The target is a phosphohistidine phosphatase from Actinomycetota.

Target sequence: MWAMATKTLIVLRHAKSSWQTTESDQRRPLSDRGERDAVAAGEILAGYDIDAVLASAATRVRLTWEGAQDGGAECENVRFAESIYHAWPGELLSMIQGFDEGTPTVVLIGHQPTLSELILSLAKANDLTEKVAKKFPTCGLAVLTFRGKWKNLGEGKATLTRFEIPRG

Starting minibinder sequence: MSETEREYKRAFEEALEAFDRNPAEFKRELAEALERTKGKSYEERAEELIKILAKWFGGDPRVARFIFAHYVDDLLDD

Folding the sequences together gives this model.
């Protein structure tokens, strides 16, 4: 039933973090700029019917999602996974391939360099992939689409249709 | 996961522990490099930060570049 449905994977890098605190890296919070940018990312995400959020458990990612909610992003199915903090692209892809076919729109929130490597692996080359390859900065937001099942997503199967760098 | 990927993941975990043990000195060196390189290109600034990472984390430039991208490259955002 969903076998040839369009799937949307939105890849969001956490917003700018603070370097002015003494927390461990995993607990490092957002900067003031990062908080505003997260809201701006949320304003973009508000235009999507988000079925699931898969996110790193790092504090800066949690706070990015909280800011995105302040900007209008909504999703009841949010999972924070410790393994995403230091995941490689193959590990992220395996998690994405596990989504139920009834969840056509998924947001992934994580860390560099893994996010840009994942995007560039999945997407067919185009002018937007050239921009991502040059720099995928904090709060960078990439939208990939493909037709088919999550479990069959792989190298070259998606199209990068949107690349935003929200700033608040 | 390849042997190279395991090596980089291990080096990343060690960098996190080292960062957490002595963040003030590490942050000071990064701040000095940011000031020293103000006005230079992103690439020039990134290379200076990567040199600091290589000094702190065992000298392998590929490992230092991975750590840069994960840990510190947001210092160069806008």
């Amino acid at each position: 039933m969903w076998a040839m449905a369009t799937k949307t994977l939105i890849v969001l890098r956490h917003a700018k973090s603070s370097w002015q605190t003494t927390e461990s890296d995993q607990r490092r919070p957002l900067s003031d700029r990062g908080e505003r940018d997260a809201v701006a990312a949320g304003e973009i995400l508000a235009g999507y019917d988000i079925d699931a959020v898969l996110a790193s458990a790092a504090t800066r990612v949690r706070l990015t999602w909280e800011g995105a909610q302040d900007g209008g992003a909504e999703c009841e199915n949010v999972r924070f996974a410790e393994s995403i903090y230091h995941a490689w692209p193959g590990e992220l892809l395996s998690m994405i391939q596990g989504f139920d076919e009834g969840t056509p729109t998924v947001v992934l929130i994580g860390h560099q360099p893994t996010l840009s490597e994942l995007i560039l692996s999945l997407a067919k080359a185009n002018d937007l992939t050239e921009k991502v390859a040059k720099k995928f900065p904090t709060c960078g937001l990439a939208v990939l689409t493909f037709r088919g099942k999550w479990k069959n997503l792989g190298e070259g199967k998606a199209t990068l249709t949107r690349f935003e760098i929200p700033r608040g | 996961m390849s042997e190279t990927e395991r090596e980089y993941k291990r080096a990343f975990e060690e960098a996190l522990e080292a960062f957490d043990r002595n963040p003030a000195e590490f942050k000071r060196e990064l701040a000095e490099a940011l000031e020293r390189t103000k006005g230079k290109s992103y690439e020039e600034r990134a290379e200076e930060l990567i040199k600091i990472l290589a000094k702190w984390f065992g000298g392998d430039p590929r490992v230092a570049r991975f750590i840069f991208a994960h840990y510190v490259d947001d210092l160069l955002d806008d």

All structures and binding effects here are predictions from computer-modelled interfaces, not measurements.

## Round 1: F66W

The binder's F66, on helix 4, rests against the target's W88 and P113. For F66W, the model expects binding to rise, and this design becomes the incumbent. W66 keeps both partners, and its greater reach probably fills the space beside them better.

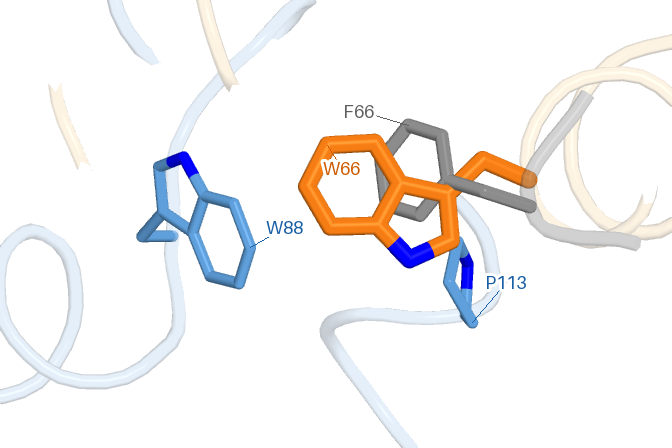
F66W beside target W88 and P113, with the old side chain in gray, the new one in orange and target residues in blue. Here and below, any dashes link polar atoms that lie close in one sampled model; some don't hold up in repeat predictions, and the text doesn't count them.

## Round 2: K9V

On helix 1, K9 lies against target H86 and W88 and forms a salt bridge with E91. Compared with the incumbent, the binder carrying K9V shows a predicted loss of affinity and is dropped. The model cannot place it reliably, so its contacts are unknown. A short, branched valine may simply fail to reach these partners.

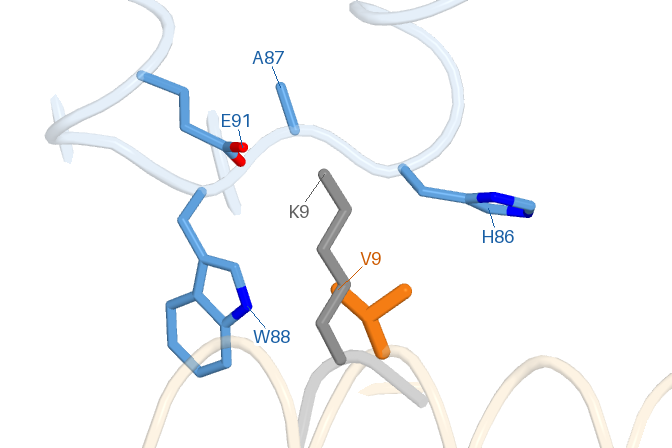
K9V laid onto the earlier design's pose, near target H86, W88 and E91.

## Round 3: K9H, D74Y

K9H replaces the same lysine, while D74Y replaces a helix 4 aspartate that hydrogen-bonds to target S17 and W19. The complex is likely looser than the incumbent's, so neither mutation stays. H9 still touches H86 and W88 but lacks the salt bridge. Y74 lies against K16, W19, R28 and T138 and hydrogen-bonds to R28, giving up the bonds to S17 and W19. This polar loop may prefer a small acid, though either mutation could be responsible.

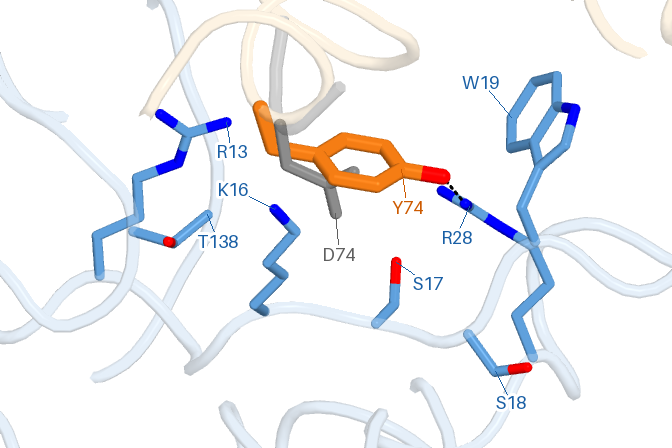
D74Y among target K16, S17, W19, R28 and T138.

## Round 4: E13L, D20S, K27S

The binder's E13 grazes target H86, D20 touches S24 and hydrogen-bonds to the backbone of D25, and K27 has no consistent partner. Following E13L, D20S and K27S, predicted binding is greatly reduced, and all are discarded. No trustworthy pose emerges. D20 had the most contact to lose, but its role is not isolated.

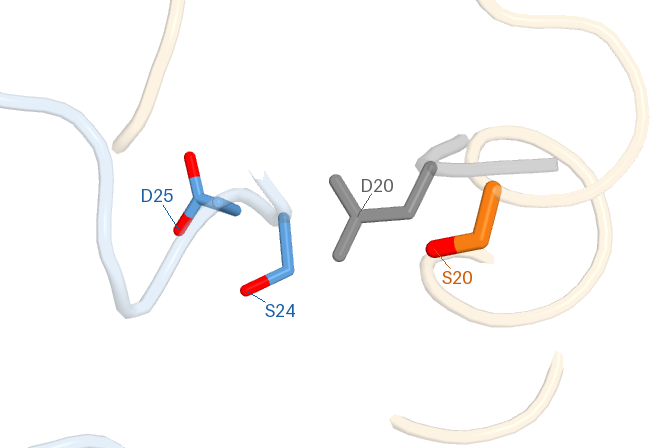
D20S laid onto the earlier design's pose, beside target S24 and D25.

## Round 5: E13R, W66R, D77E

E13 sits at the edge of target H86, and W66 covers W88 and P113. D77, in the binder's tail, pairs with target K135 and hydrogen-bonds to T138. Together, E13R, W66R and D77E make for a much better binder in the model, and it becomes the incumbent.

The binder's new R13 settles against H86. R66 preserves the packing while adding a hydrogen bond to target T114 and a salt bridge to E117. E77 holds on to T138 and trades K135 for the target's R13, R33 and R167. Longer side chains reaching complementary charges plausibly explain the gain, although the credit cannot be divided.

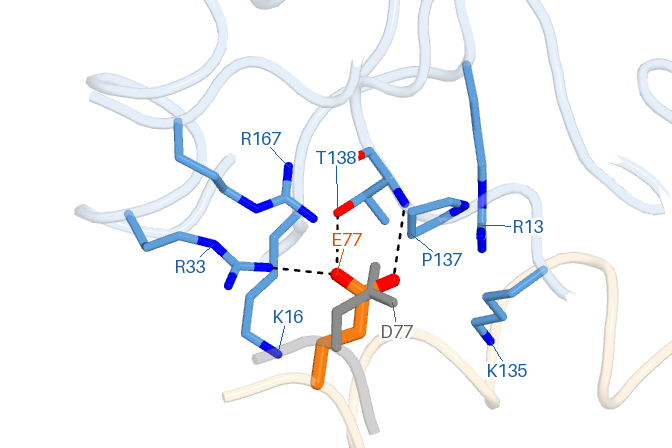
D77E with target R13, R33, K135, T138 and R167.

## Round 6: A24P, K27Q

On helix 2, A24 makes no lasting target contact, while K27 now leans on target W19. For A24P with K27Q, the model expects binding to rise, and both are carried forward. P24 also stays clear of the target, and Q27 only brushes T21 and T22. These contacts do not explain the improvement.

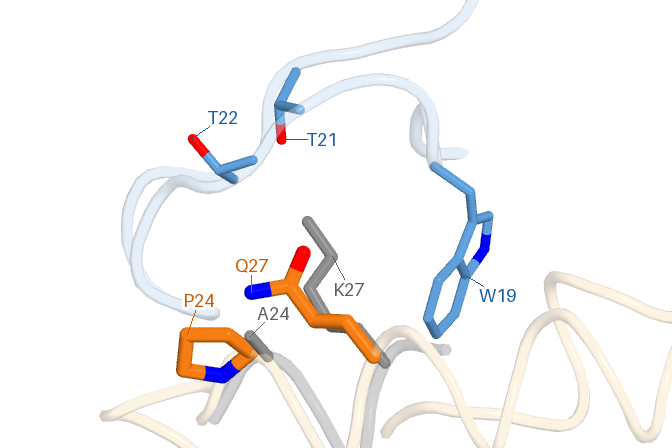
K27Q and A24P near target W19, T21 and T22.

## Round 7: F12L, R62K, A69D

F12 on helix 1 contacts target W88. On helix 4, R62 has no regular partner and A69 touches P113. The binder carrying F12L, R62K and A69D shows a large predicted loss of affinity, so the incumbent stands. Each position keeps its contact pattern, but the binder's R13 loses target H86, and L16 loses Y85. Either a smaller side chain against W88 or a charge against nonpolar P113 could be costly.

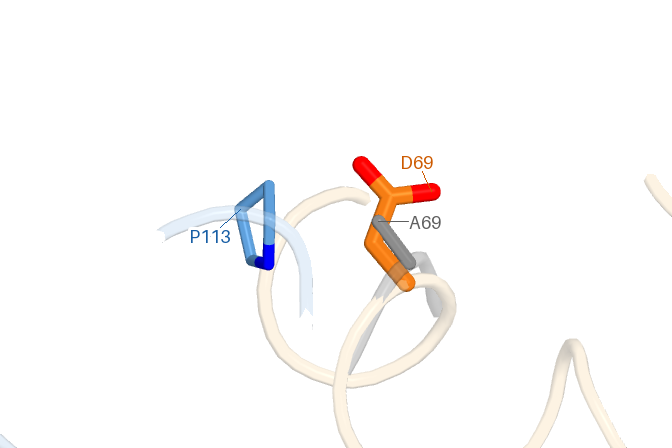
A69D next to target P113.

## Round 8: A69D, H70F

A69 abuts target P113, and its neighbour H70 sits against Y85 and H111. With A69D and H70F, the complex is likely about as tight as the incumbent's, which remains in place. D69 still meets P113, and F70 adds H86 to its partners. Both mutations seem tolerable unless their effects cancel, which shifts suspicion for round 7 toward F12L.

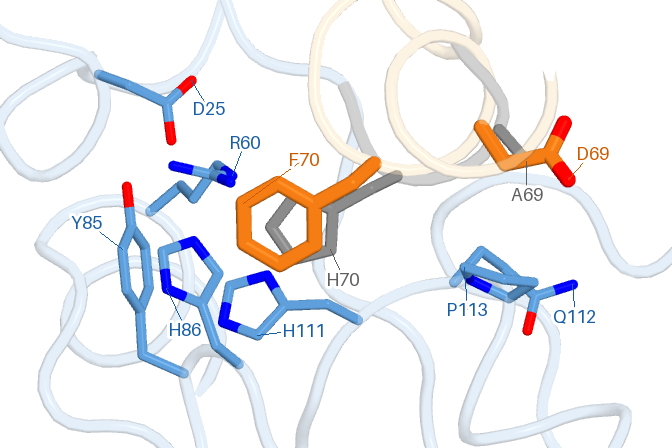
H70F and A69D near target Y85, H86, H111 and P113.

## Round 9: F12L, R13L, H70F

The binder's F12 touches target W88, its R13 hydrogen-bonds to H86, and H70 contacts Y85 and H111. Following F12L, R13L and H70F, predicted binding is reduced, and none is kept. L12 remains on W88 and F70 again picks up H86, but L13 loses steady contact with the target. Nearby L16, F19 and D20 also shed contacts, suggesting that helix 1 sits less snugly.

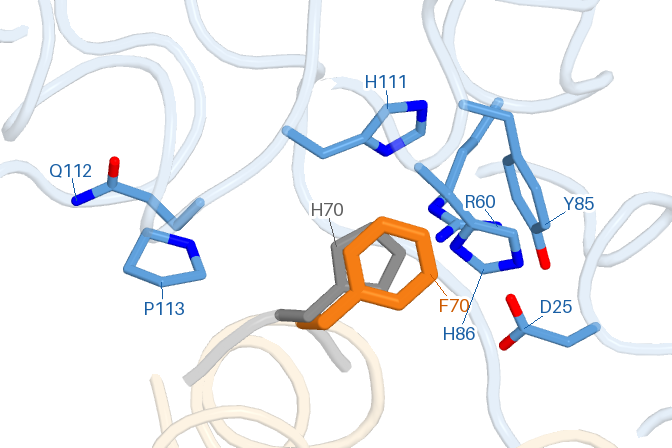
H70F among target Y85, H86 and H111.

## Round 10: K9R, R66F, D78E

K9 rests on target W88, R66 spans W88, P113, T114 and E117, and the backbone of D78 hydrogen-bonds to R33. K9R, R66F and D78E make for a much worse binder in the model and are set aside. R9 and E78 reproduce the old contacts. F66 retains W88 and P113 but cannot bond to T114 or E117, the likeliest source of the loss.

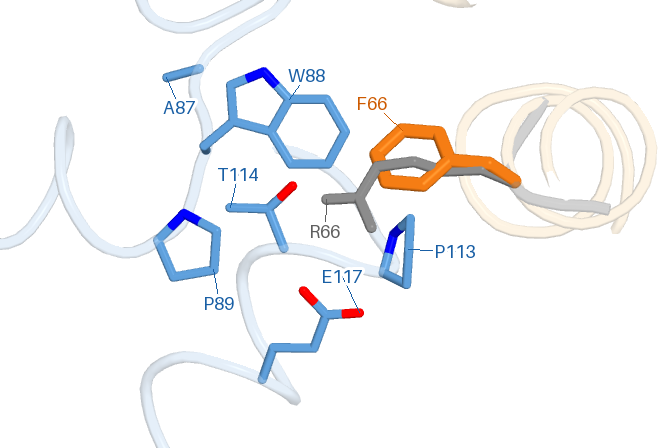
R66F with target W88, P113, T114 and E117.

## Round 11: S2T, V72A

S2, near the binder's N-terminus, has no stable partner, and V72 on helix 4 only skims target W19. For S2T with V72A, the model expects binding to hold roughly level, and the incumbent stays. Neither new residue keeps steady contact with the target, so the valine's light touch probably contributes little.

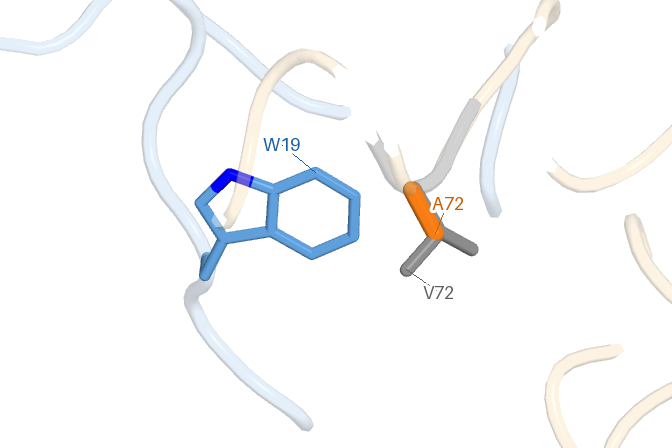
V72A near target W19.

## Round 12: R66Y, H70F

R66 packs against target W88 and P113 and bonds to T114 and E117, while H70 touches Y85 and H111. Relative to the incumbent, the binder carrying R66Y and H70F shows a steep predicted drop in affinity and is rejected. F70 adds Q112 and P113. Y66 keeps P113 and hydrogen-bonds to E117, but loses W88, T114 and the charge pairing. Since H70F appeared tolerable in round 8, losing the arginine is the more probable cause.

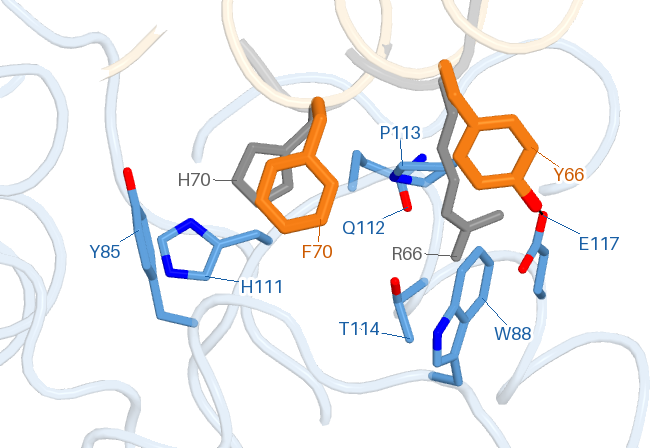
H70F and R66Y near target Y85, W88, H111, P113, T114 and E117.

## Round 13: K9R, K55R, L75I

K9 contacts target W88, K55 on helix 3 has no consistent partner, and L75 on helix 4 lies against W19. With K9R, K55R and L75I, the complex is likely tighter, and this design becomes the incumbent. R9 and I75 keep the same partners, R55 gains none, and the binder's H70 now reaches target P113. A subtly better fit around the two tryptophans is possible, but the contacts single out no mutation.

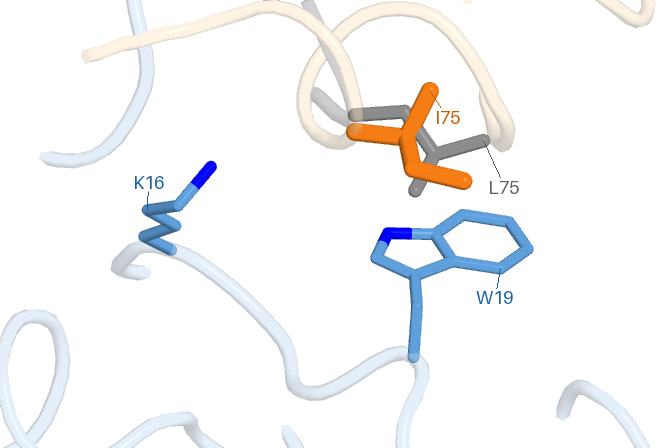
L75I beside target K16 and W19.

## Round 14: Y8M

Y8, on helix 1, lies against target W88. Following Y8M, predicted binding is sharply reduced, and the tyrosine is retained. M8 still touches W88, while contacts shift around the binder's H70 and Y71. A flexible methionine probably matches the flat indole less well than an aromatic ring does.

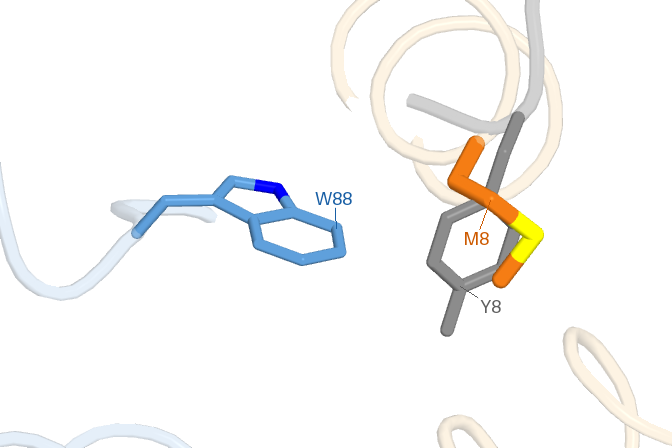
Y8M against target W88.

## Round 15: F12L

F12, one turn further along, also contacts target W88. On its own, F12L makes for a much worse binder in the model and is discarded. L12 stays on W88, but the binder's R13 loses H86, and L16 loses Y85. Those same contacts vanished in round 8 without evident cost, so the missing aromatic surface is the better explanation. This mutation could also account for the losses in rounds 7 and 9.

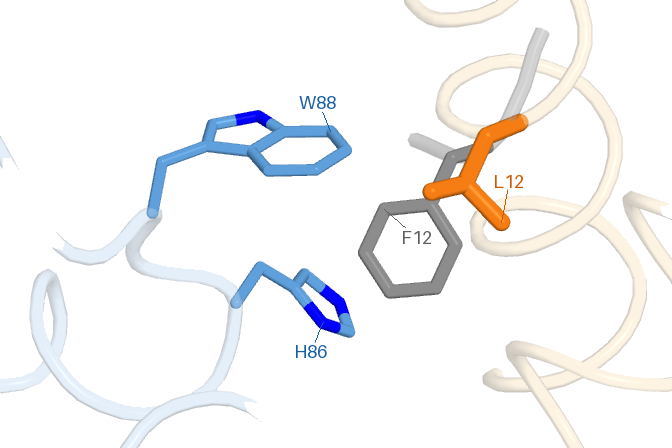
F12L beside target H86 and W88.

## The final design

The best design comes from round 13 and is predicted to bind far better than the start. It carries K9R, E13R, A24P, K27Q, K55R, F66R, L75I and D77E.

Final sequence: MSETEREYRRAFREALEAFDRNPPEFQRELAEALERTKGKSYEERAEELIKILARWFGGDPRVARRIFAHYVDDILED

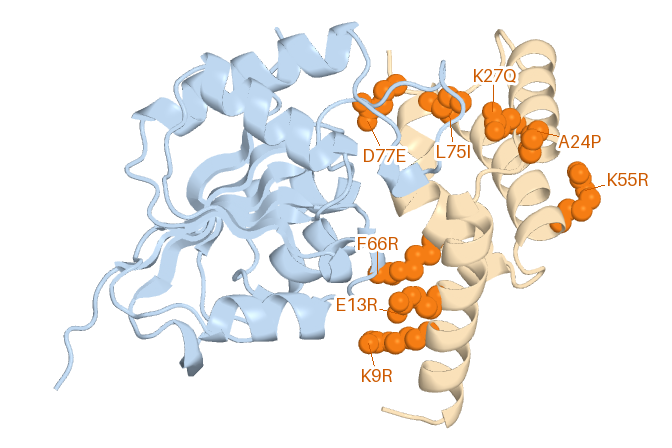
The final complex, with the target in pale blue, the binder in pale orange and side chains that differ from the start as orange spheres.

The predictions favor surrounding the target's W88 with aromatic rings at binder positions 8 and 12 and a long, basic side chain at 9. At 66 they favor arginine, which combines packing on W88 and P113 with bonds to T114 and E117. The binder's R13 against target H86, E77 among the target's arginines and I75 on W19 also belong to improved designs, though none was tested alone.

The modelled interface further supports keeping D74 for target S17 and W19, and D20 for D25 and Q26, again on evidence from combined mutations. Positions 69, 70 and 72 appear more forgiving. The clearest changes to avoid are methionine at 8, valine at 9 and leucine at 12, and probably any aromatic replacement for R66.